# Comparing antibody variants against MLP-like protein 328

The surface this antibody Fv covers on Arabidopsis thaliana MLP-like protein 328 (MLP328) is a stretch of beta sheet bordered by helical segments and a loop. It offers exposed hydrophobic side chains, accessible backbone and several acidic residues.

Target sequence: MATSGTYVTEVPLKGSAEKHYKRWRSENHLFPDAIGHHIQGVTIHDGEWDSHGAIKIWNYTCDGKPEVFKERREIDDENMAVTFRGLEGHVMEQLKVYDVIFQFIQKSPDDIICKITMIWEKQNDDMPEPSNYMKFVKSLAADMDDHVLKA

Starting Fv: VH: EVQLVQSGAEVKKPGSSVKVSCKASGYEFNFYAIGWVRQAPGQGLEWMGWIIPNFGTASYAQKFQGRVTITADESTTTAYMELSGLTSDDTAVYYCARYGPTRWAMDVWGQGTTVTVSS VL: EIVLTQSPDFQSVTPKEKVTITCRASQSIPKGLHWYQQKPDQPPKLLIKYASQSFSGVPSRFSGSGSGTDFTLTINGLEAEDAGTYYCHQSSQVPYTFGPGTKVDIK

In silico complex, binder last:
Amino acid sequence: MATSGTYVTEVPLKGSAEKHYKRWRSENHLFPDAIGHHIQGVTIHDGEWDSHGAIKIWNYTCDGKPEVFKERREIDDENMAVTFRGLEGHVMEQLKVYDVIFQFIQKSPDDIICKITMIWEKQNDDMPEPSNYMKFVKSLAADMDDHVLKA
Amino acid sequence: EVQLVQSGAEVKKPGSSVKVSCKASGYEFNFYAIGWVRQAPGQGLEWMGWIIPNFGTASYAQKFQGRVTITADESTTTAYMELSGLTSDDTAVYYCARYGPTRWAMDVWGQGTTVTVSS
Amino acid sequence: EIVLTQSPDFQSVTPKEKVTITCRASQSIPKGLHWYQQKPDQPPKLLIKYASQSFSGVPSRFSGSGSGTDFTLTINGLEAEDAGTYYCHQSSQVPYTFGPGTKVDIK
């Protein structure tokens, strides 16, 4: 049973990688309107909506359970990737490392892939692997697809 | 029923401290932030700070940084606000309020605790 | 810190008339603005969340609009029980802040 690991998945999306990236990079305030059954609120703890190093707090529902999560993001515009580094929250009771990378890759004029990488380490050997959180973030990307402008 | 019930009125001398309690019931205490707001007589509402009980730390408005401590006790589902170095300018009604399940709006308020600072 | 301003400071309004209260933010807060009503000797009550969403039990005469920096609370057909002070509040960015309030009286 692994105490740390990396999960990787790809979610096929439609439209523009740049517009999907902008949503995750800079427009998190739109998430509660778009996917409100998953994300109920997002607020800035430090920085701006579009700042590298900004700290944001998320209120969300995972497996029917409401949770809160505080992250610092890292922005990589060259690769259209944003990393959410876990600082505090319900997930951090289970994990001492929880970093999620969303990268948007244009495959054709109308087809993109969201590559999701989750880097994790358990608080202790008794904690479950975070497969439920990977399923959750995969569903966020998939469900946001219909709410990003398709040009 | 979601409720926030605050401790009773206090009369304090300048230079002392006050600690106001806010007992929460009817919801999952750890999942929602509690904010503290005060209102001096005849004045508007002033945000003091907040805590998400699951988090180990609170955040404060700059005006109160260094004088206010906000804490939460999960076992008693009670939040606390302690203000030190009291002056007559701290005479006010102090409210706790919960940030609701969506949109980070204060949807439930305590009844208020009057703190009077006089010599 | 985000400063909220409100206009007007005070209104005296004939019953059944329309009341309009504005709130302006010093920087963009998308739709992270909420409206509260406070009657004398009572805690505030939430009326409108997220710029335009009516809170449970709030009469339909209350509505909100706006986004970014400019927001409006409208009372369409003022009732006697609506006298009180109205505050805007932003929760887009910590530290959170309140507007200075708008007092509404019945003429």
């Amino acid at each position: 049973m692994a105490t740390s690991g990396t999960y990787v998945t790809e979610v096929p999306l439609k439209g523009s990688a740049e517009k999907h990236y902008k949503r995750w990079r800079s427009e998190n305030h739109l998430f509660p309107d778009a996917i409100g059954h998953h994300i109920q609120g997002v607020t800035i703890h430090d920085g701006e909506w579009d700042s590298h190093g900004a700290i944001k707090i998320w209120n969300y529902t995972c497996d029917g359970k409401p949770e809160v999560f505080k992250e610092r993001r890292e922005i990589d515009d060259e690769n259209m990737a944003v990393t959410f580094r876990g600082l505090e929250g319900h997930v951090m009771e289970q994990l001492k490392v929880y970093d999620v990378i969303f990268q948007f890759i244009q495959k054709s004029p109308d087809d993109i892939i969201c590559k999701i990488t989750m880097i994790w380490e358990k608080q202790n050997d008794d904690m479950p692997e975070p497969s439920n959180y990977m399923k959750f973030v995969k569903s966020l990307a998939a469900d946001m697809d219909d709410h990003v402008l398709k040009a | 029923e979601v409720q926030l019930v605050q401790s009773g009125a206090e009369v304090k001398k300048p230079g002392s401290s006050v600690k106001v309690s806010c007992k929460a019931s009817g919801y999952e205490f750890n999942f929602y932030a509690i904010g503290w707001v005060r209102q001096a007589p005849g004045q508007g509402l002033e945000w003091m700070g907040w805590i998400i009980p699951n988090f180990g730390t609170a955040s404060y408005a700059q005006k109160f940084q260094g004088r206010v401590t906000i804490t939460a006790d999960e076992s008693t589902t009670t939040a606390y606000m302690e203000l030190s170095g009291l002056t007559s300018d701290d005479t006010a009604v102090y409210y706790c309020a919960r940030y609701g399940p969506t949109r980070w709006a204060m949807d439930v308020w305590g009844q208020g605790t009057t703190v009077t600072v006089s010599s | 810190e985000i400063v909220l301003t409100q206009s007007p400071d005070f209104q005296s309004v004939t019953p059944k008339e329309k009341v309009t209260i504005t709130c302006r933010a010093s920087q963009s807060i998308p739709k992270g603005l909420h409206w509260y009503q406070q009657k004398p000797d009572q805690p505030p009550k939430l009326l409108i969340k997220y710029a335009s969403q009516s809170f449970s039990g709030v009469p339909s005469r209350f509505s909100g609009s706006g986004s970014g920096t400019d927001f409006t609370l409208t009372i369409n057909g003022l009732e006697a029980e609506d006298a009180g002070t109205y505050y805007c509040h932003q929760s887009s960015q910590v530290p959170y802040t309140f507007g200075p309030g708008t007092k509404v009286d019945i003429k």

The structures here are computed rather than measured, so read every effect on binding as a prediction. H: and L: mark the antibody's heavy and light chains, and target residues have no prefix. Numbering is sequential along each chain, not by an antibody scheme. Each mutant is built on the running best and ranked against it.

## H:Phe55 to Trp

Tryptophan at this CDR-H2 position is strongly disfavored by the calculation. The phenylalanine lies against Ile57, Val68, Lys70, Glu88 and Gly89, whereas the mutant cannot be placed reliably on the target. The larger indole may not fit that patch. The starting design remains the running best.

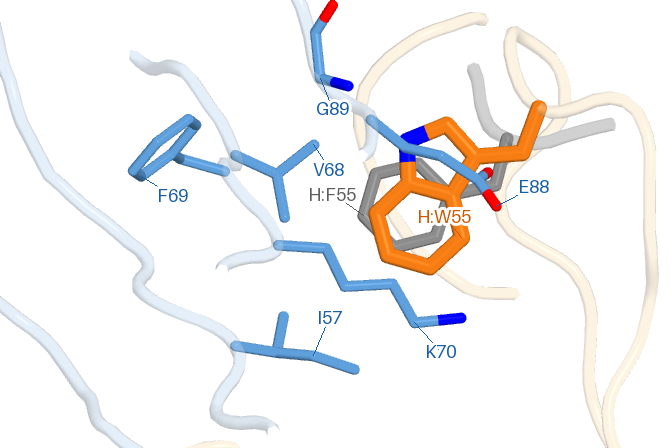
H:Phe55 to Trp near Ile57, Val68 and Lys70, with the old side chain gray, the new one orange and target residues blue. Only one of the repeated predictions is pictured each time, with dashes for its possible hydrogen bonds; the text goes by what most predictions agree on, which may be fewer bonds.

## L:Ser92 to Thr

Threonine here in CDR-L3 is predicted to impair binding severely. The serine hydrogen-bonds to Trp49, and its backbone bonds to Thr43 and the Ile44 backbone. The mutant has no dependable binding arrangement and is dropped. The contacts do not explain why an added methyl group costs so much.

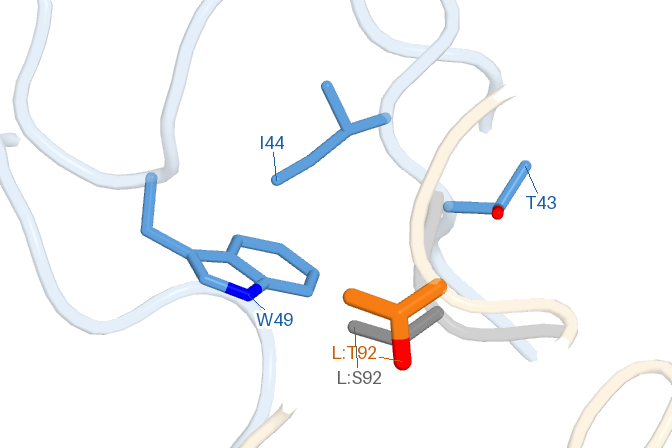
L:Ser92 to Thr beside Thr43, Ile44 and Trp49.

## H:Phe31 to Thr

The calculation strongly favors threonine at this CDR-H1 position. Phenylalanine rests against Pro66, Glu67 and His90. Threonine keeps those contacts and adds hydrogen bonds to His90 and the Pro66 backbone, while neighboring H:Tyr32 comes to touch Asn59. A small hydroxyl-bearing side chain seems to suit this partly polar spot better than a phenyl ring. This mutant becomes the running best.

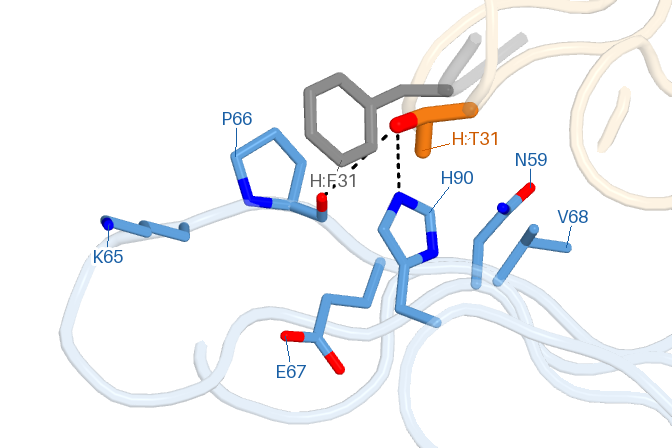
H:Phe31 to Thr with Asn59, Pro66, Glu67 and His90.

## H:Thr31 to Phe, H:Phe55 to Lys, H:Thr102 to Tyr and L:Ser91 to Gln

Together, these substitutions are predicted to impair binding greatly, and none is kept. They remove the H:Thr31 hydroxyl and put a charge where H:Phe55 covers Ile57 and Val68. They also enlarge H:Thr102, which touches Gln40, and L:Ser91, whose backbone bonds to Thr43. With no trustworthy model of the new complex, the blame cannot be divided.

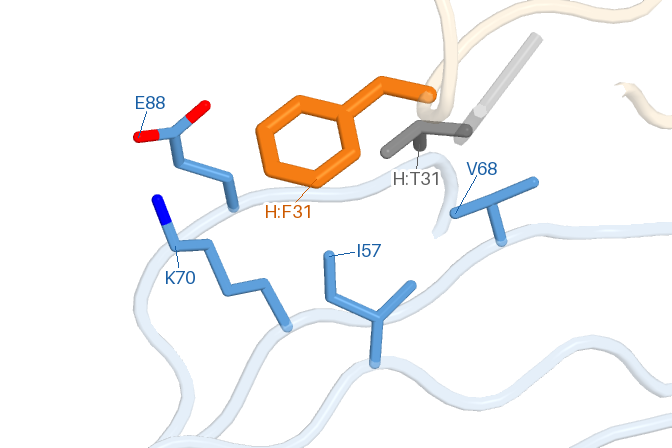
H:Thr31 to Phe, with the old binder overlaid on the new pose and Ile57, Val68, Lys70 and Glu88 drawn.

## H:Tyr32 to Lys, H:Thr57 to Asn and L:Gln93 to Ile

This combination is heavily disfavored by the calculation and is set aside. In the running best, H:Tyr32 contacts Asn59, H:Thr57 only grazes Glu88, and L:Gln93 lies against Ile44 while bonding to the Gly47 backbone. An isoleucine side chain cannot make that hydrogen bond, but the mutant's placement is too uncertain to identify a cause.

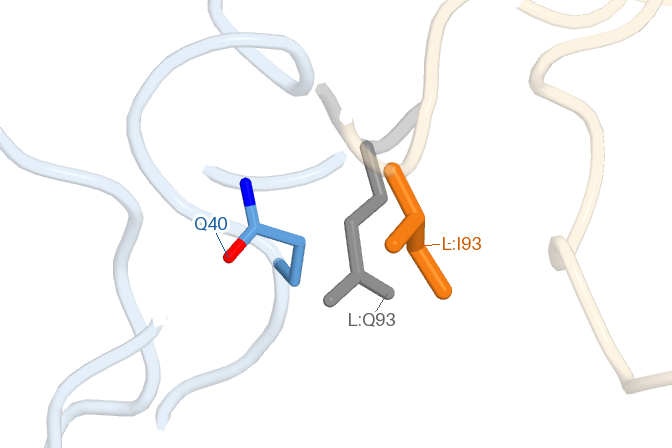
L:Gln93 to Ile and the target's Gln40, with the old binder superimposed on the new pose.

## H:Thr31 to Met, H:Phe55 to Gln, H:Arg103 to Trp and L:Gln93 to Phe

The calculation strongly disfavors this set, so the running best stands. The substitutions take away the H:Thr31 hydroxyl, the H:Phe55 ring, the H:Arg103 charge that pairs with Asp33, and the L:Gln93 amide near Gly47. Any of these losses could matter, and no reliable complex emerges to show what the replacements do.

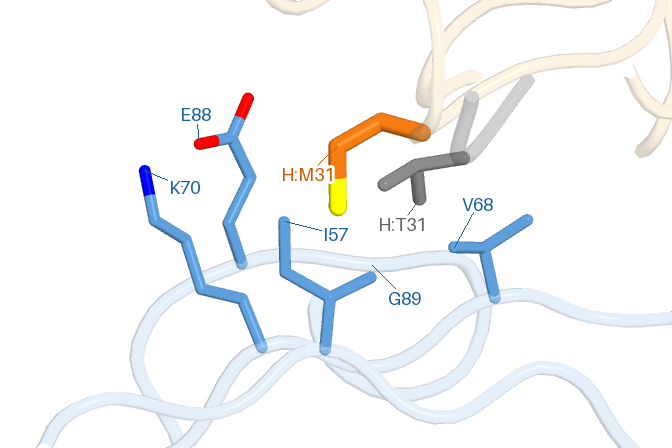
H:Thr31 to Met, with the old binder aligned to the new pose near Ile57, Val68 and Glu88.

## H:Asn30 to Lys, H:Ser59 to Asp, L:Gln93 to His and L:Val94 to Leu

These substitutions are predicted to improve binding. In CDR-H1, H:Asn30 only brushes Val68, whereas lysine forms a salt bridge with Glu93. In CDR-H2, H:Asp59 keeps serine's hydrogen bond to His45 and also packs against it.

In CDR-L3, L:His93 stays on Ile44 but bonds to Glu48 instead of the Gly47 backbone, and L:Gln27 gains a bond to Glu48 too. L:Leu94 preserves valine's backbone pairing with Ile44 and its contact with His45. Better engagement of the acidic residues is a plausible reason, although no substitution is isolated. All are carried into the new running best.

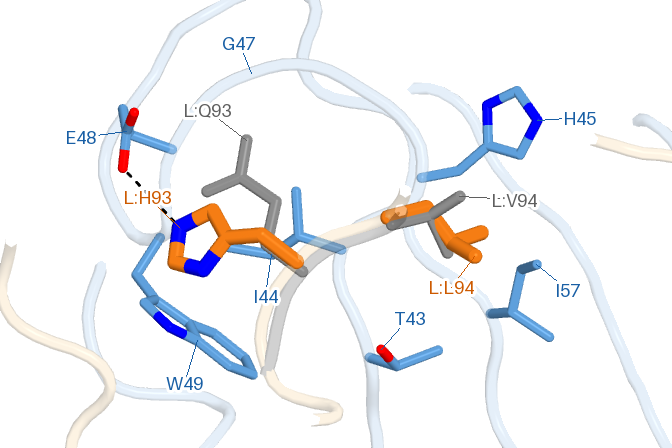
L:Gln93 to His and L:Val94 to Leu alongside Ile44, His45, Gly47 and Glu48.

## H:Tyr32 to Thr, L:Gly32 to Trp and L:Ser92 to Leu

This mutant is strongly disfavored by the calculation and goes no further. The light chain looks reasonable: L:Trp32 reaches Pro32 where glycine had no stable contact, and L:Leu92 keeps the backbone bonds while trading the Trp49 hydrogen bond for packing.

On the heavy chain, H:Thr32 loses tyrosine's faint contact with Asn59 and Pro66. H:Thr31 also loses its His90 hydrogen bond and its packing against Pro66 and Glu67. That loosening of CDR-H1 may outweigh new CDR-H3 contacts with Gln40 and Asn59.

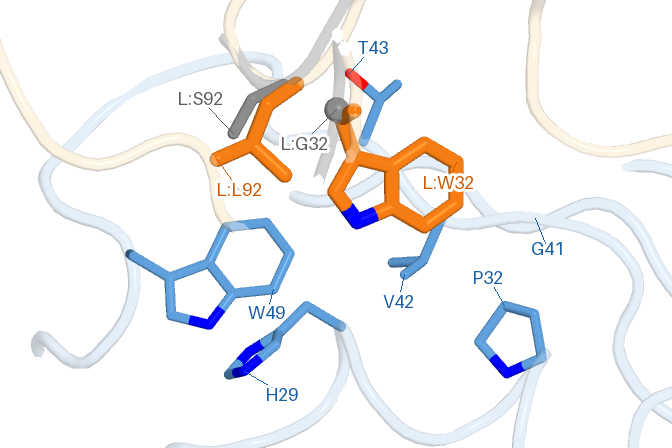
L:Ser92 to Leu and L:Gly32 to Trp near His29, Pro32, Thr43 and Trp49.

## H:Arg103 to Leu, H:Trp104 to Met and L:Gly32 to Phe

Predicted binding is essentially unchanged by this combination, which is not adopted. In CDR-H3, H:Leu103 still touches Pro32 and pairs with the Gln40 backbone, but gives up the Asp33 salt bridge. H:Met104 touches only Thr43, whereas tryptophan also covers Gly41, Val42, Ile57 and Asn59.

The light chain may compensate. L:Phe32 makes new contact with His29 and Trp49, while L:Lys31 and L:Tyr50 engage Asp33.

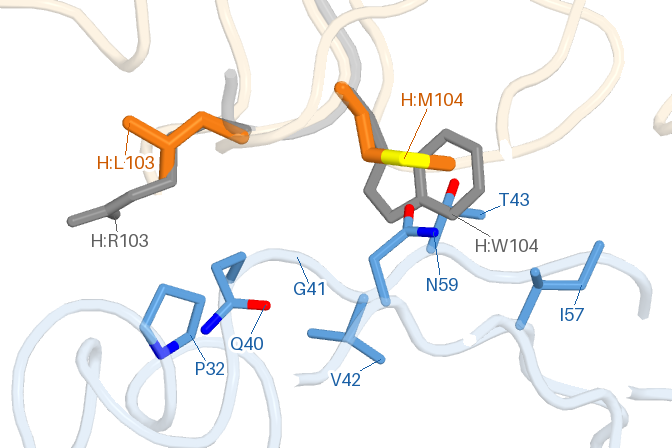
H:Trp104 to Met and H:Arg103 to Leu with Pro32, Gln40, Thr43 and Ile57.

## H:Arg103 to His and H:Trp104 to His

The calculation is about neutral on histidine at both positions, leaving the running best in place. H:His103 keeps the Pro32 contact and pairs with the Gln40 backbone, as the Asp33 salt bridge passes to L:Lys31. H:His104 still covers Gly41 through Thr43 and hydrogen-bonds to Asn59, though it loses Ile57. A smaller polar ring appears able to do much of tryptophan's job here.

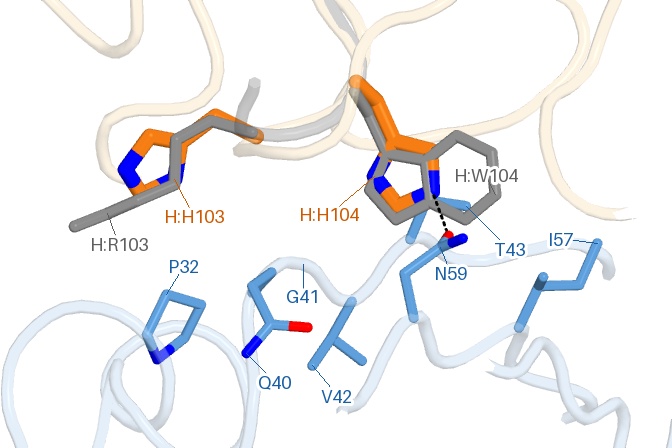
H:Trp104 to His and H:Arg103 to His near Pro32, Gln40, Thr43 and Asn59.

## H:Asn54 to Ile, L:Pro30 to Tyr and L:Gly32 to Tyr

This set is slightly favored by the calculation and becomes the running best. In CDR-H2, H:Asn54 touches Val68 and Gly89 and hydrogen-bonds to Glu93. Isoleucine instead packs against Gly89, His90 and Glu93.

In CDR-L1, L:Tyr30 keeps proline's contact with His29, leaves Trp49, and reaches Leu30 and Asp33, hydrogen-bonding to the latter. L:Tyr32 adds contact with His29 and a bond to the Val42 backbone. Asp33 gains bonds to L:Lys31 and L:Tyr50 but loses its salt bridge with H:Arg103. The hydrogen bonds from L:Tyr50 to His29 and from L:Ser92 to Trp49 also disappear. These trades may explain why the net gain is small.

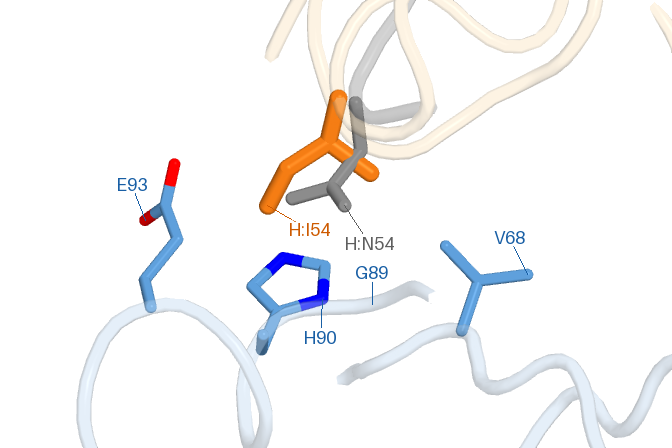
H:Asn54 to Ile among Val68, Gly89, His90 and Glu93.

## L:His93 to Leu

Leucine at this CDR-L3 position makes little difference to predicted binding, so histidine stays. Packing against Ile44 survives, but both this position and L:Gln27 lose their bonds to Glu48, and L:Tyr32 loses contact with His29. The Glu48 bonds appear dispensable, perhaps because water can replace them.

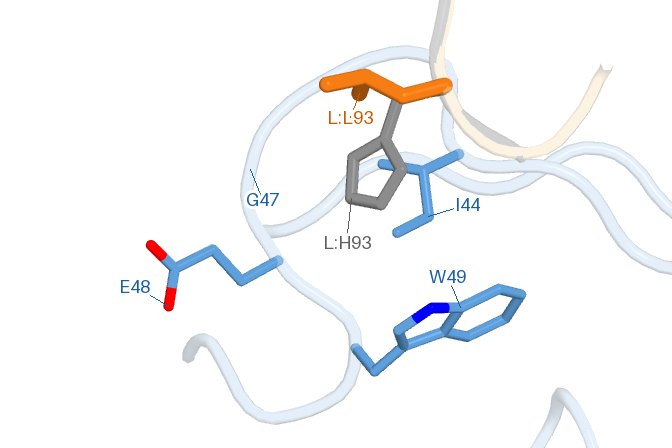
L:His93 to Leu beside Ile44, Gly47, Glu48 and Trp49.

## H:Arg103 to Leu and L:Tyr30 to Arg

The calculation ranks this pair roughly level with the running best, and it is not kept. H:Leu103 retains the Pro32 contact and backbone pairing with Gln40, losing arginine's additional bond there. L:Arg30 touches His29 but lacks tyrosine's contacts with Leu30 and Asp33. The result suggests that neither the charge of H:Arg103 nor the ring of L:Tyr30 is essential.

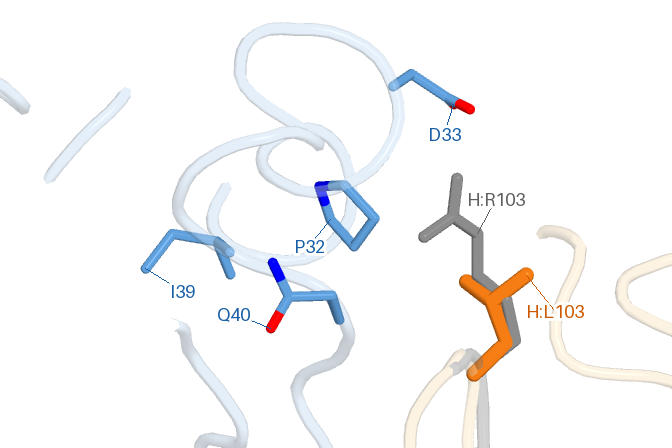
H:Arg103 to Leu with Pro32, Asp33, Ile39 and Gln40.

## L:Tyr32 to Val and L:Ser92 to Ile

Predicted binding holds about steady with these substitutions, and the running best is retained. Valine gives up tyrosine's contacts with His29 and Val42. L:Ile92 keeps the backbone bonds to Thr43 and Ile44 and adds packing against Trp49, while H:Arg103 regains its Asp33 salt bridge. The gains may offset the losses. Since isoleucine is tolerated in this setting, beta branching alone cannot explain the earlier result with L:Thr92.

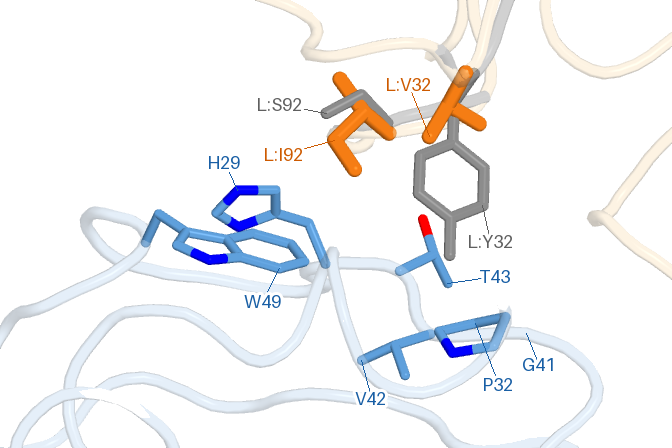
L:Ser92 to Ile and L:Tyr32 to Val near His29, Val42, Thr43 and Trp49.

## The resulting design and the target's preferences

The overall best is the mutant that adds H:Ile54, L:Tyr30 and L:Tyr32 to the previously retained H:Thr31, H:Lys30, H:Asp59, L:His93 and L:Leu94. The calculation strongly favors it over the start and models its interface with confidence.

Final Fv: VH: EVQLVQSGAEVKKPGSSVKVSCKASGYEFKTYAIGWVRQAPGQGLEWMGWIIPIFGTADYAQKFQGRVTITADESTTTAYMELSGLTSDDTAVYYCARYGPTRWAMDVWGQGTTVTVSS VL: EIVLTQSPDFQSVTPKEKVTITCRASQSIYKYLHWYQQKPDQPPKLLIKYASQSFSGVPSRFSGSGSGTDFTLTINGLEAEDAGTYYCHQSSHLPYTFGPGTKVDIK

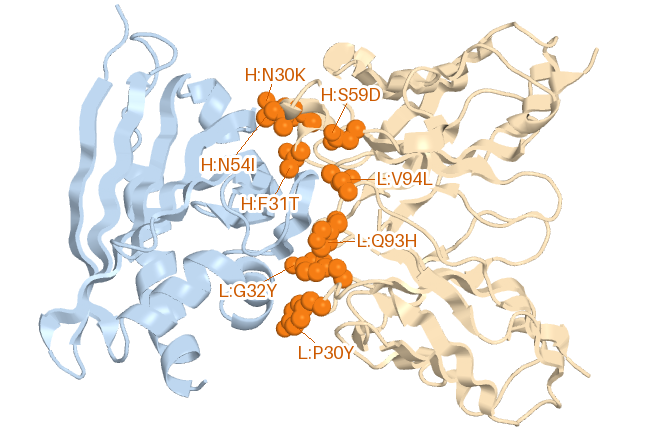
The whole final complex, with the target pale blue, the binder pale orange and side chains that differ from the start as orange spheres.

The predictions most clearly favor a small hydrogen-bonding side chain, H:Thr31, beside Pro66 and His90, and a phenyl ring, H:Phe55, over Ile57 and Val68. Single substitutions support both choices. The favored designs also hold the backbone of L:Ser91, L:Ser92 and L:Leu94 along Thr43 and Ile44. A lysine facing the target's Glu93 and CDR-L1 tyrosines near His29 are favored only as parts of groups, the tyrosines only slightly.

Other positions allow more freedom. In the combinations tested, H:Arg103 can be leucine or histidine, with Pro32 packing and Gln40 backbone pairing in place, and H:Trp104 can be methionine or histidine. L:His93 can be leucine, which still covers Ile44.

The predictions argue against replacing H:Phe55 with tryptophan, H:Thr31 with phenylalanine or, at least in the starting background, L:Ser92 with threonine. Lysine or glutamine in place of H:Phe55 is also suspect, though seen only in combinations. Above all, they favor keeping the contacts of H:Thr31 and H:Phe55 intact while varying the residues elsewhere.